# Antibody Fv mutants against a TF-B3 domain-containing protein

The target is a TF-B3 domain-containing protein from Saliceae.

Target sequence: MSVNMPKHLFEKKLSKTDIENRMSVPMKSLDAFRIPKGEHSKDFGVTDIHGKRWRFRYSTRKSDRHPKPVLSSGWIEFAKKRGLKVGDEVTFSVVGMKGAEDLELGIQARKKIKLFGEVFWSNPL

Starting Fv, numbered sequentially along each chain: VH: QVQLVQSGAEVKKPGASVKVSCKAFGYTFTDYDIHWVRQAPGQGLEWVGWIYPGNGETKYAQKFQGRVTMTRDTSISTAYMELSRLRSDDTAVYYCARSTPITNIFVLVVWGQGTMVTVSS VL: DIQMTQSPSSVSASVGDRVTIACRASQDVSGFLNWYQQRPGKAPQLLIYAADFLFSGVPSRFSGSGSGTDFTLTINSLQPEDFATYYCQQSHDYRLTFGGGTKLEIK

This is the structural model for those sequences.
């Protein structure tokens, strides 16, 4: 078994829309996933820190200039299960490769904790 | 079995063009990027560019901009690289390779056998 | 473009030796650095991806390390089949660059 450290793809602090509807994907990761011409979404798997697998849908909205990618199907279930709120943070990482096909992705979240006027972050969940 | 099979060796004169093919087997051709990498005799690896067969998007190394064209035919799962205005220093083995689909962390996992292109005056 | 510098350009070693090959990027590549082995007359083969992940089927005597701009490939207890040329590779803004290669020869 490999014990390699995850390699971060991106981190995001969650907005109200992210936890209530669909998570917008940061612009610098816009090209993280290829979607074939004529299609507008792709499903992918991620593994959380507990070993549970989740299936998310990565989608781009139709646009005549610039795609606006979001995570939809599966994401809200994850956010609810982890009790995520506005200001909490998620991290997507590479955690390995499955055969000769695709990089395997991981997800973790950290809750924002405010104590005595200071901001702290929970352990990953 | 995931496999990339390239067209045979080519001998060309300076000023001509060459078109090398790369046929994909054992996977959904439109899901993965195809890179082209060349290697002159006794030299290192040099990235030429990639094509994403799903939408036809391409990127080329600056050195080849204006001389290389990458295309694909999705009906036969085949990618092509055409290099024009050939010079003797374009003599090389040209490889195609399939990468993971995450663009800023490309990993070239499956490689074709290579196509020798010889440019001689 | 990001320049990748490998050192040494060649190294002579004996079966059983430990060899370390260095790769330096001109800019931070965020830990996404791959290593390939190429035997004479063959296409390159993936060894290590994302700096330190061993590709499936690659012997455990190969390991990678590094982050930022400085990376190493280590081969412990060299075997006859390890005498080959090794390349590092990164991607950035959809463009790839390779190191110049390190030829590992039998002493």
């Amino acid at each position: 078994m490999s014990v390699n450290m995850p390699k971060h793809l991106f981190e995001k602090k969650l907005s109200k829309t992210d936890i209530e509807n669909r998570m917008s994907v940061p612009m610098k990761s816009l090209d993280a996933f290829r979607i074939p011409k004529g299609e507008h979404s792709k499903d992918f798997g991620v593994t959380d820190i507990h070993g549970k697998r989740w299936r998310f849908r990565y989608s781009t909205r139709k646009s005549d200039r610039h795609p606006k990618p979001v995570l939809s199907s599966g994401w809200i279930e994850f956010a609810k299960k982890r009790g995520l709120k506005v200001g909490d943070e998620v991290t997507f990482s590479v955690v390995g490769m499955k055969g000769a096909e695709d990089l395997e992705l991981g997800i973790q979240a950290r809750k924002k904790i405010k104590l005595f006027g200071e901001v702290f972050w929970s352990n990953p969940l | 079995q995931v496999q990339l099979v390239q067209s045979g060796a080519e001998v060309k004169k300076p000023g001509a063009s060459v078109k090398v093919s790369c046929k994909a087997f054992g996977y959904t051709f439109t899901d993965y990027d195809i890179h082209w990498v060349r290697q002159a005799p006794g030299q290192g690896l040099e990235w030429v560019g990639w094509i994403y067969p799903g939408n036809g998007e391409t990127k080329y190394a600056q050195k080849f901009q204006g001389r290389v064209t990458m295309t694909r035919d999705t009906s036969i799962s085949t990618a092509y690289m055409e290099l024009s205005r050939l010079r003797s220093d374009d003599t090389a083995v040209y490889y195609c390779a399939r990468s993971t689909p995450i663009t800023n962390i490309f990993v070239l996992v499956v490689w074709g056998q290579g196509t020798m292109v010889t440019v001689s005056s | 473009d990001i320049q990748m510098t490998q050192s040494p350009s060649s190294v002579s070693a004996s079966v059983g030796d430990r060899v370390t090959i260095a790769c330096r990027a001109s800019q931070d590549v965020s830990g996404f650095l791959n290593w390939y082995q190429q035997r004479p007359g063959k296409a390159p083969q993936l060894l290590i991806y994302a700096a330190d992940f061993l590709f499936s089927g690659v012997p455990s005597r190969f390991s990678g390390s590094g982050s930022g701009t400085d990376f190493t490939l280590t081969i412990n207890s060299l075997q006859p089949e390890d005498f080959a040329t090794y390349y590092c590779q990164q991607s950035h803004d959809y463009r790839l660059t390779f190191g110049g290669g390190t030829k590992l020869e039998i002493k």

All structures and binding outcomes here are computed predictions, not experimental measurements.

## Light F53V

Light F53V is predicted to bind far more loosely than the starting design, our current lead. Light Phe53, in CDR-L2, lies against target Asn4 and the strand residues Val95 and Gly96. The mutant has no reliable pose, but a short, branched valine probably cannot cover that patch.

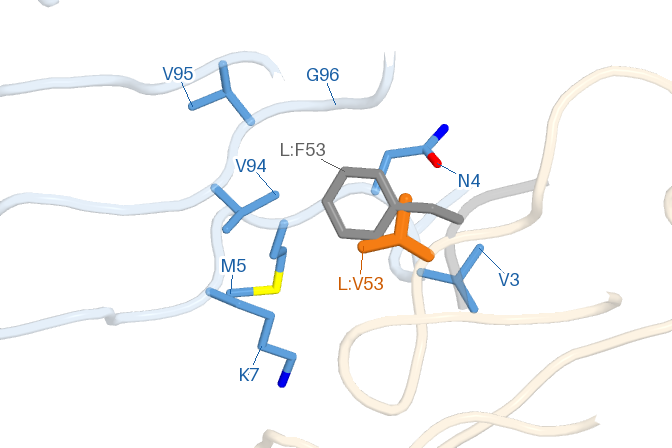
Light F53V near target Asn4, Val95 and Gly96, with the old side chain gray, the new one orange and target residues blue. Throughout, dashed lines are the polar contacts of just the one model drawn; only those that persist from model to model count as bonds in the text.

## Light F32E

All told, the light F32E mutant is expected to bind much more weakly. Light Phe32, in CDR-L1, rests on target Lys7 and Leu9. Glutamate could in principle pair with the lysine, but no convincing complex emerges. Putting a charge against the leucine may be too costly.

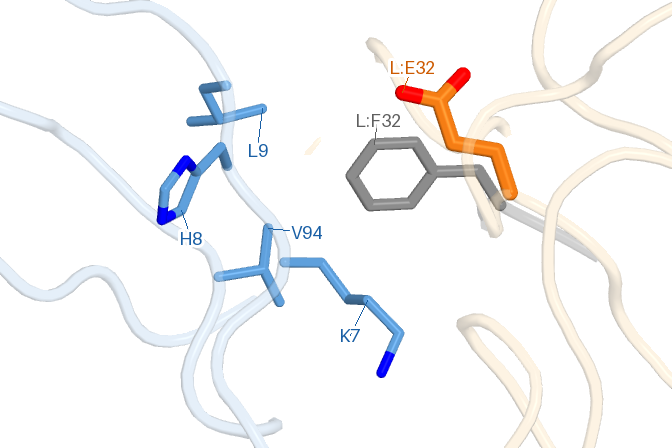
Light F32E laid onto the lead's pose, beside target Lys7 and Leu9.

## Heavy Y52F + R98F + I102M

Checked in silico, heavy Y52F + R98F + I102M looks like a large downgrade. In the lead, heavy Tyr52 contacts target Arg34 and Ile35, and heavy Arg98 hydrogen-bonds to the backbone of target Ala100. Heavy Ile102 sits against target Ala32, Phe33, Leu103 and Leu105. Phenylalanine cannot replace the arginine's hydrogen bond, but with three changes and an uncertain pose, none can be blamed alone.

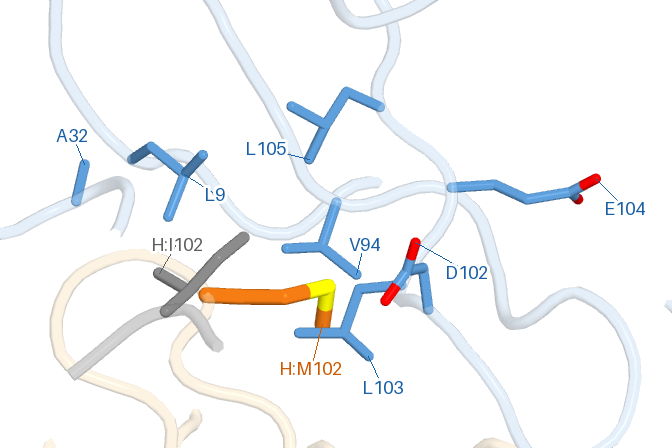
Heavy I102M laid onto the lead's pose, near target Ala32, Leu103 and Leu105.

## Heavy D31Y + Y52E + R98D

Predicted binding for heavy D31Y + Y52E + R98D is far looser than for the current lead. Heavy Asp31 only grazes target Pro36 and Lys42, while the other changes again remove heavy Tyr52 and Arg98. The mutant cannot be placed with confidence. An aspartate at heavy 98 might repel target Glu101 and Asp102, though that change is not tested alone.

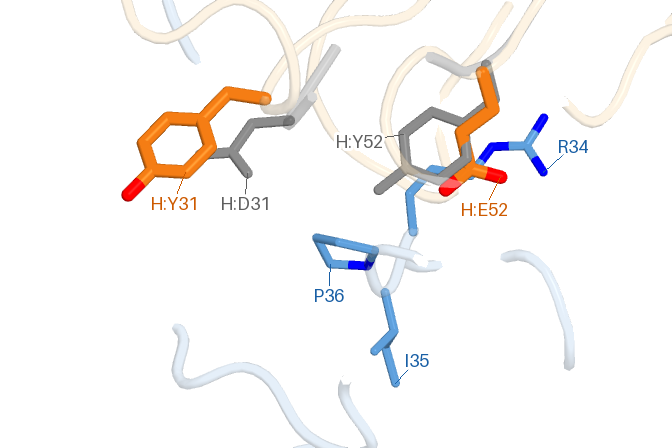
Heavy Y52E and D31Y laid onto the lead's pose, with target Arg34, Ile35 and Pro36.

## Light F53L

On balance, light F53L is predicted to bind about as well as the lead. Of the phenylalanine's target partners, leucine keeps only Val95. The heavy chain also loses packing against target Ile35 and Asp102 and a backbone hydrogen bond to target Lys37, so the contacts alone do not explain the tie. Perhaps leucine supplies nonpolar reach that valine lacks. The lead keeps phenylalanine.

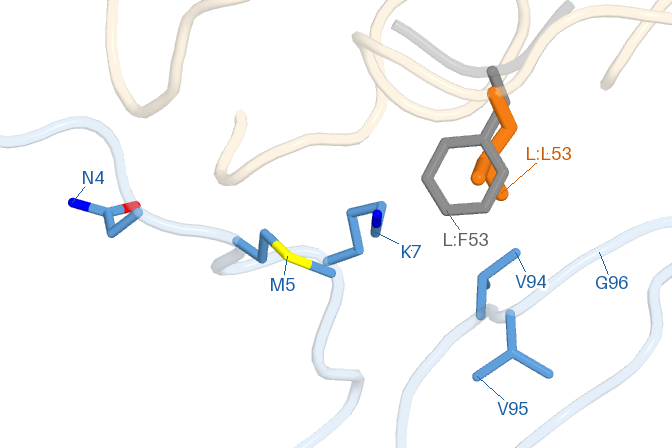
Light F53L beside target Asn4, Val95 and Gly96.

## Light F53H

In the computed comparison, light F53H is a major step down. No dependable pose shows what becomes of the contacts with target Asn4, Val95 and Gly96. Since leucine is tolerated and this polar ring is not, hydrophobicity seems to matter more here than aromaticity.

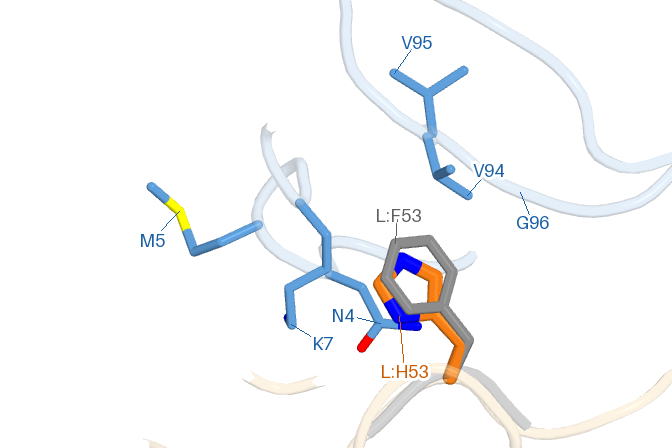
Light F53H laid onto the lead's pose, near target Asn4, Val95 and Gly96.

## Heavy T100F

Heavy T100F is modelled as a looser binder than the current lead. Heavy Thr100, in CDR-H3, tucks against target Leu103. A phenyl ring suits a leucine chemically but may be too bulky here; the mutant's placement is too uncertain to tell.

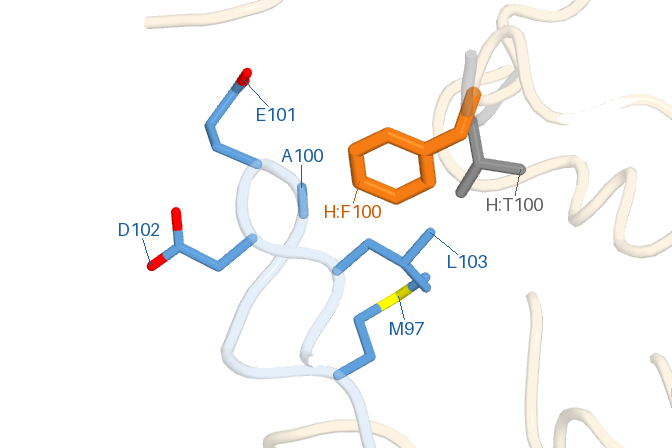
Heavy T100F near target Met97, Asp102 and Leu103.

## Light Y49M

Overall, the light Y49M mutant is expected to bind far more weakly. Light Tyr49, a framework residue, covers target Gly96, Met97 and Leu103 and hydrogen-bonds to the Met97 backbone. The mutant gives no trustworthy pose. Methionine has neither the flat ring nor the hydroxyl, and either loss could matter.

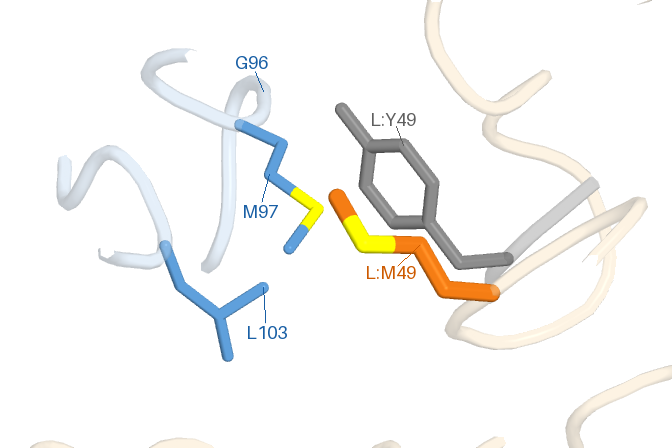
Light Y49M beside target Gly96, Met97 and Leu103.

## Heavy P101K

In silico, heavy P101K looks like an upgrade, and it becomes the current lead. Heavy Pro101 only brushes the target, whereas lysine lies against target Asp102 and hydrogen-bonds to it through its own backbone. Proline has no amide hydrogen to donate, so the gain may owe as much to the backbone as to the positive charge.

Elsewhere, heavy Asn55 and Glu57 gain hydrogen bonds to the backbone of target Lys37. Heavy Tyr32 lets go of target Asp102, and heavy Tyr52 of target Ile35.

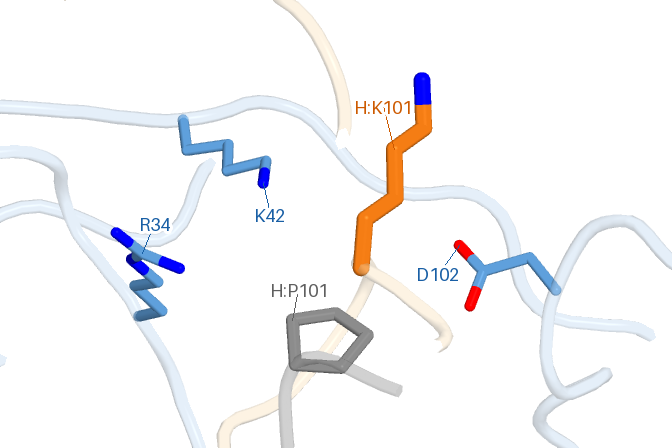
Heavy P101K with target Arg34, Lys42 and Asp102.

## Light G31F

Light G31F is predicted to bind more tightly than the current lead, and is carried forward with heavy P101K. The glycine hardly reaches target Pro6 and Lys7, while phenylalanine spreads over the target strand residues Lys7, His8 and Val94. Neighbouring light Phe32 gives up target Lys7 and Val94, so the new ring seems to take over that surface and cover it better.

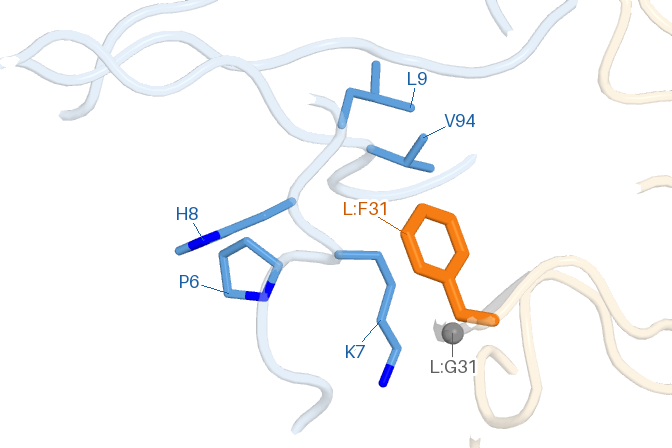
Light G31F beside target Lys7, His8 and Val94.

## Light F53R

All told, light F53R weakens predicted binding. In the current lead, light Phe53 touches target Asn4, Lys7, Val94, Val95 and Gly96. Arginine keeps only Asn4 and adds a hydrogen bond to the backbone of target Met5, while heavy Arg98 loses its bond to the backbone of target Glu101. The new polar contact apparently does not repay the lost nonpolar packing.

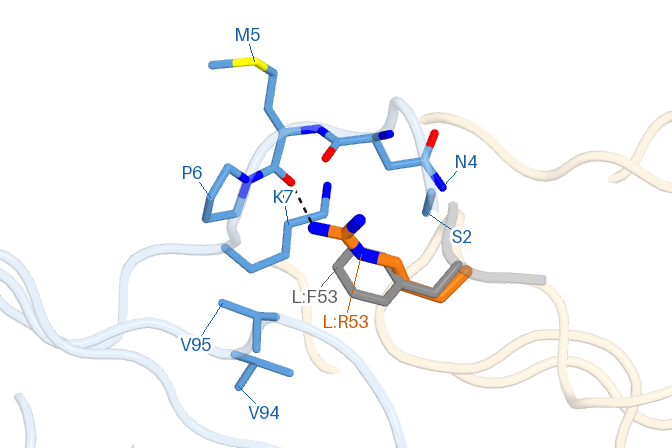
Light F53R near target Asn4, Met5, Lys7 and Val95.

## Heavy Y32H + heavy T100P + light L96V

By computation, heavy Y32H + heavy T100P + light L96V is a step up, and all three changes join the lead. Heavy His32 keeps the tyrosine's packing against target Glu101 and adds a hydrogen bond to it. Heavy Pro100 touches target Asp102 and Leu103, as threonine does. Neither residue at light 96 makes steady contact with the target.

Around them, heavy Arg98 trades its bond to the target Glu101 backbone for a salt bridge with that residue. The heavy Lys101 backbone switches from target Asp102 to the Glu101 backbone, and heavy Thr103 bonds to the backbone of target Asp31. The network around target Glu101 plausibly explains the gain, but no single change can be credited.

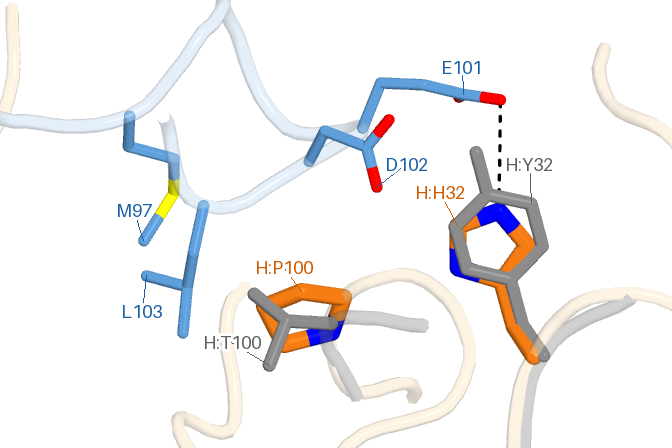
Heavy T100P and Y32H with target Glu101, Asp102 and Leu103.

## Light F32L

Light F32L is predicted to be on par with the current lead and is not kept. Light Phe32 now contacts target Leu9 and Asp31. Leucine retains only Asp31, while heavy Pro100 picks up target Met97. Set beside the glutamate result, this suggests that nonpolar character matters more than the ring, although those mutants come from different leads.

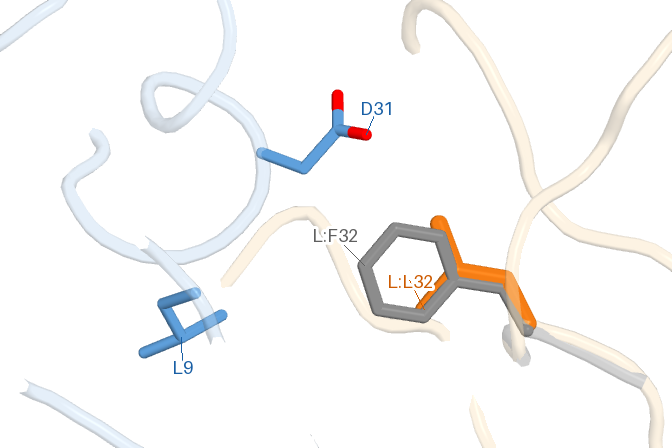
Light F32L beside target Leu9 and Asp31.

## Light H92K

On the whole, the light H92K mutant is expected to bind no differently, so the lead stands. Light His92, in CDR-L3, has no stable target contact, and lysine merely skims target Asp31 without forming a salt bridge. Heavy Thr103 and Asn104 lose their hydrogen bonds to that residue's backbone, and light Phe32 loses target Leu9. The contacts do not explain why these losses cost so little.

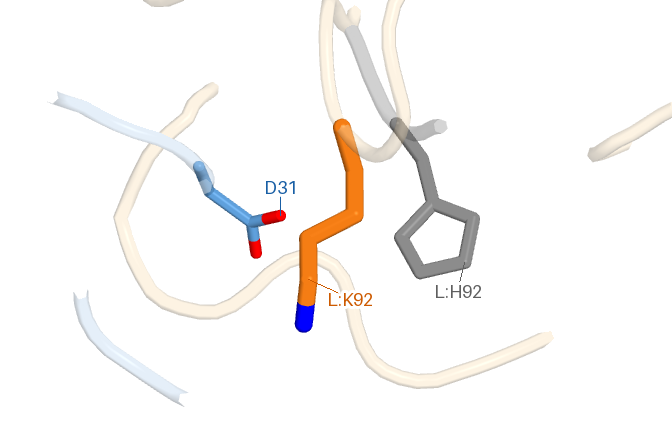
Light H92K near target Asp31.

## The final design and what the target wants

The best design carries heavy Y32H + T100P + P101K and light G31F + L96V. It is predicted to bind far better than the start, with moderate confidence in the modelled interface.

Final sequence: VH: QVQLVQSGAEVKKPGASVKVSCKAFGYTFTDHDIHWVRQAPGQGLEWVGWIYPGNGETKYAQKFQGRVTMTRDTSISTAYMELSRLRSDDTAVYYCARSPKITNIFVLVVWGQGTMVTVSS VL: DIQMTQSPSSVSASVGDRVTIACRASQDVSFFLNWYQQRPGKAPQLLIYAADFLFSGVPSRFSGSGSGTDFTLTINSLQPEDFATYYCQQSHDYRVTFGGGTKLEIK

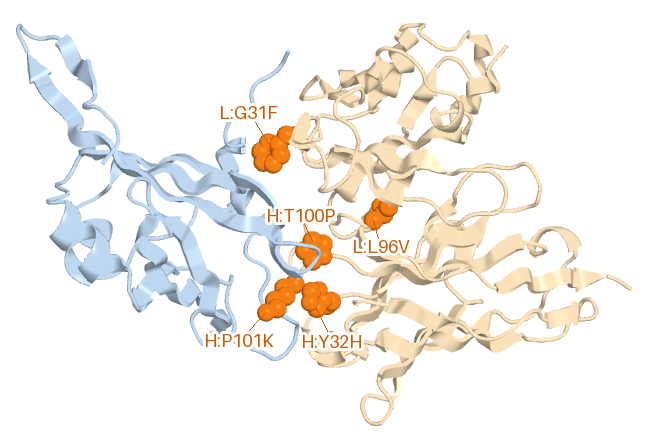
The final complex, with the target pale blue, the binder pale orange and side chains that differ from the start as orange spheres.

On the light chain, the predictions favor broad, mostly nonpolar side chains over the target's strands. Light Phe31 covers target Lys7, His8 and Val94, and light Tyr49 covers target Gly96, Met97 and Leu103. Phenylalanine or leucine serves at light 32 and 53.

On the heavy chain, they favor polar partners for the target's acidic Glu101 and Asp102, supplied by heavy His32, Arg98 and Lys101, along with a compact residue at heavy 100. Backbone hydrogen bonds from CDR-H3 to target Asp31 also feature, as do salt bridges from heavy Asp33 to target Arg34 and from light Asp52 to target Lys7, though no mutant tests these directly.

The predictions argue against a small, polar or charged residue at light 53, glutamate at light 32, methionine at light 49 and phenylalanine at heavy 100. Both combinations that replace heavy Tyr52 and Arg98 also fare poorly, so keeping those two is the safer choice.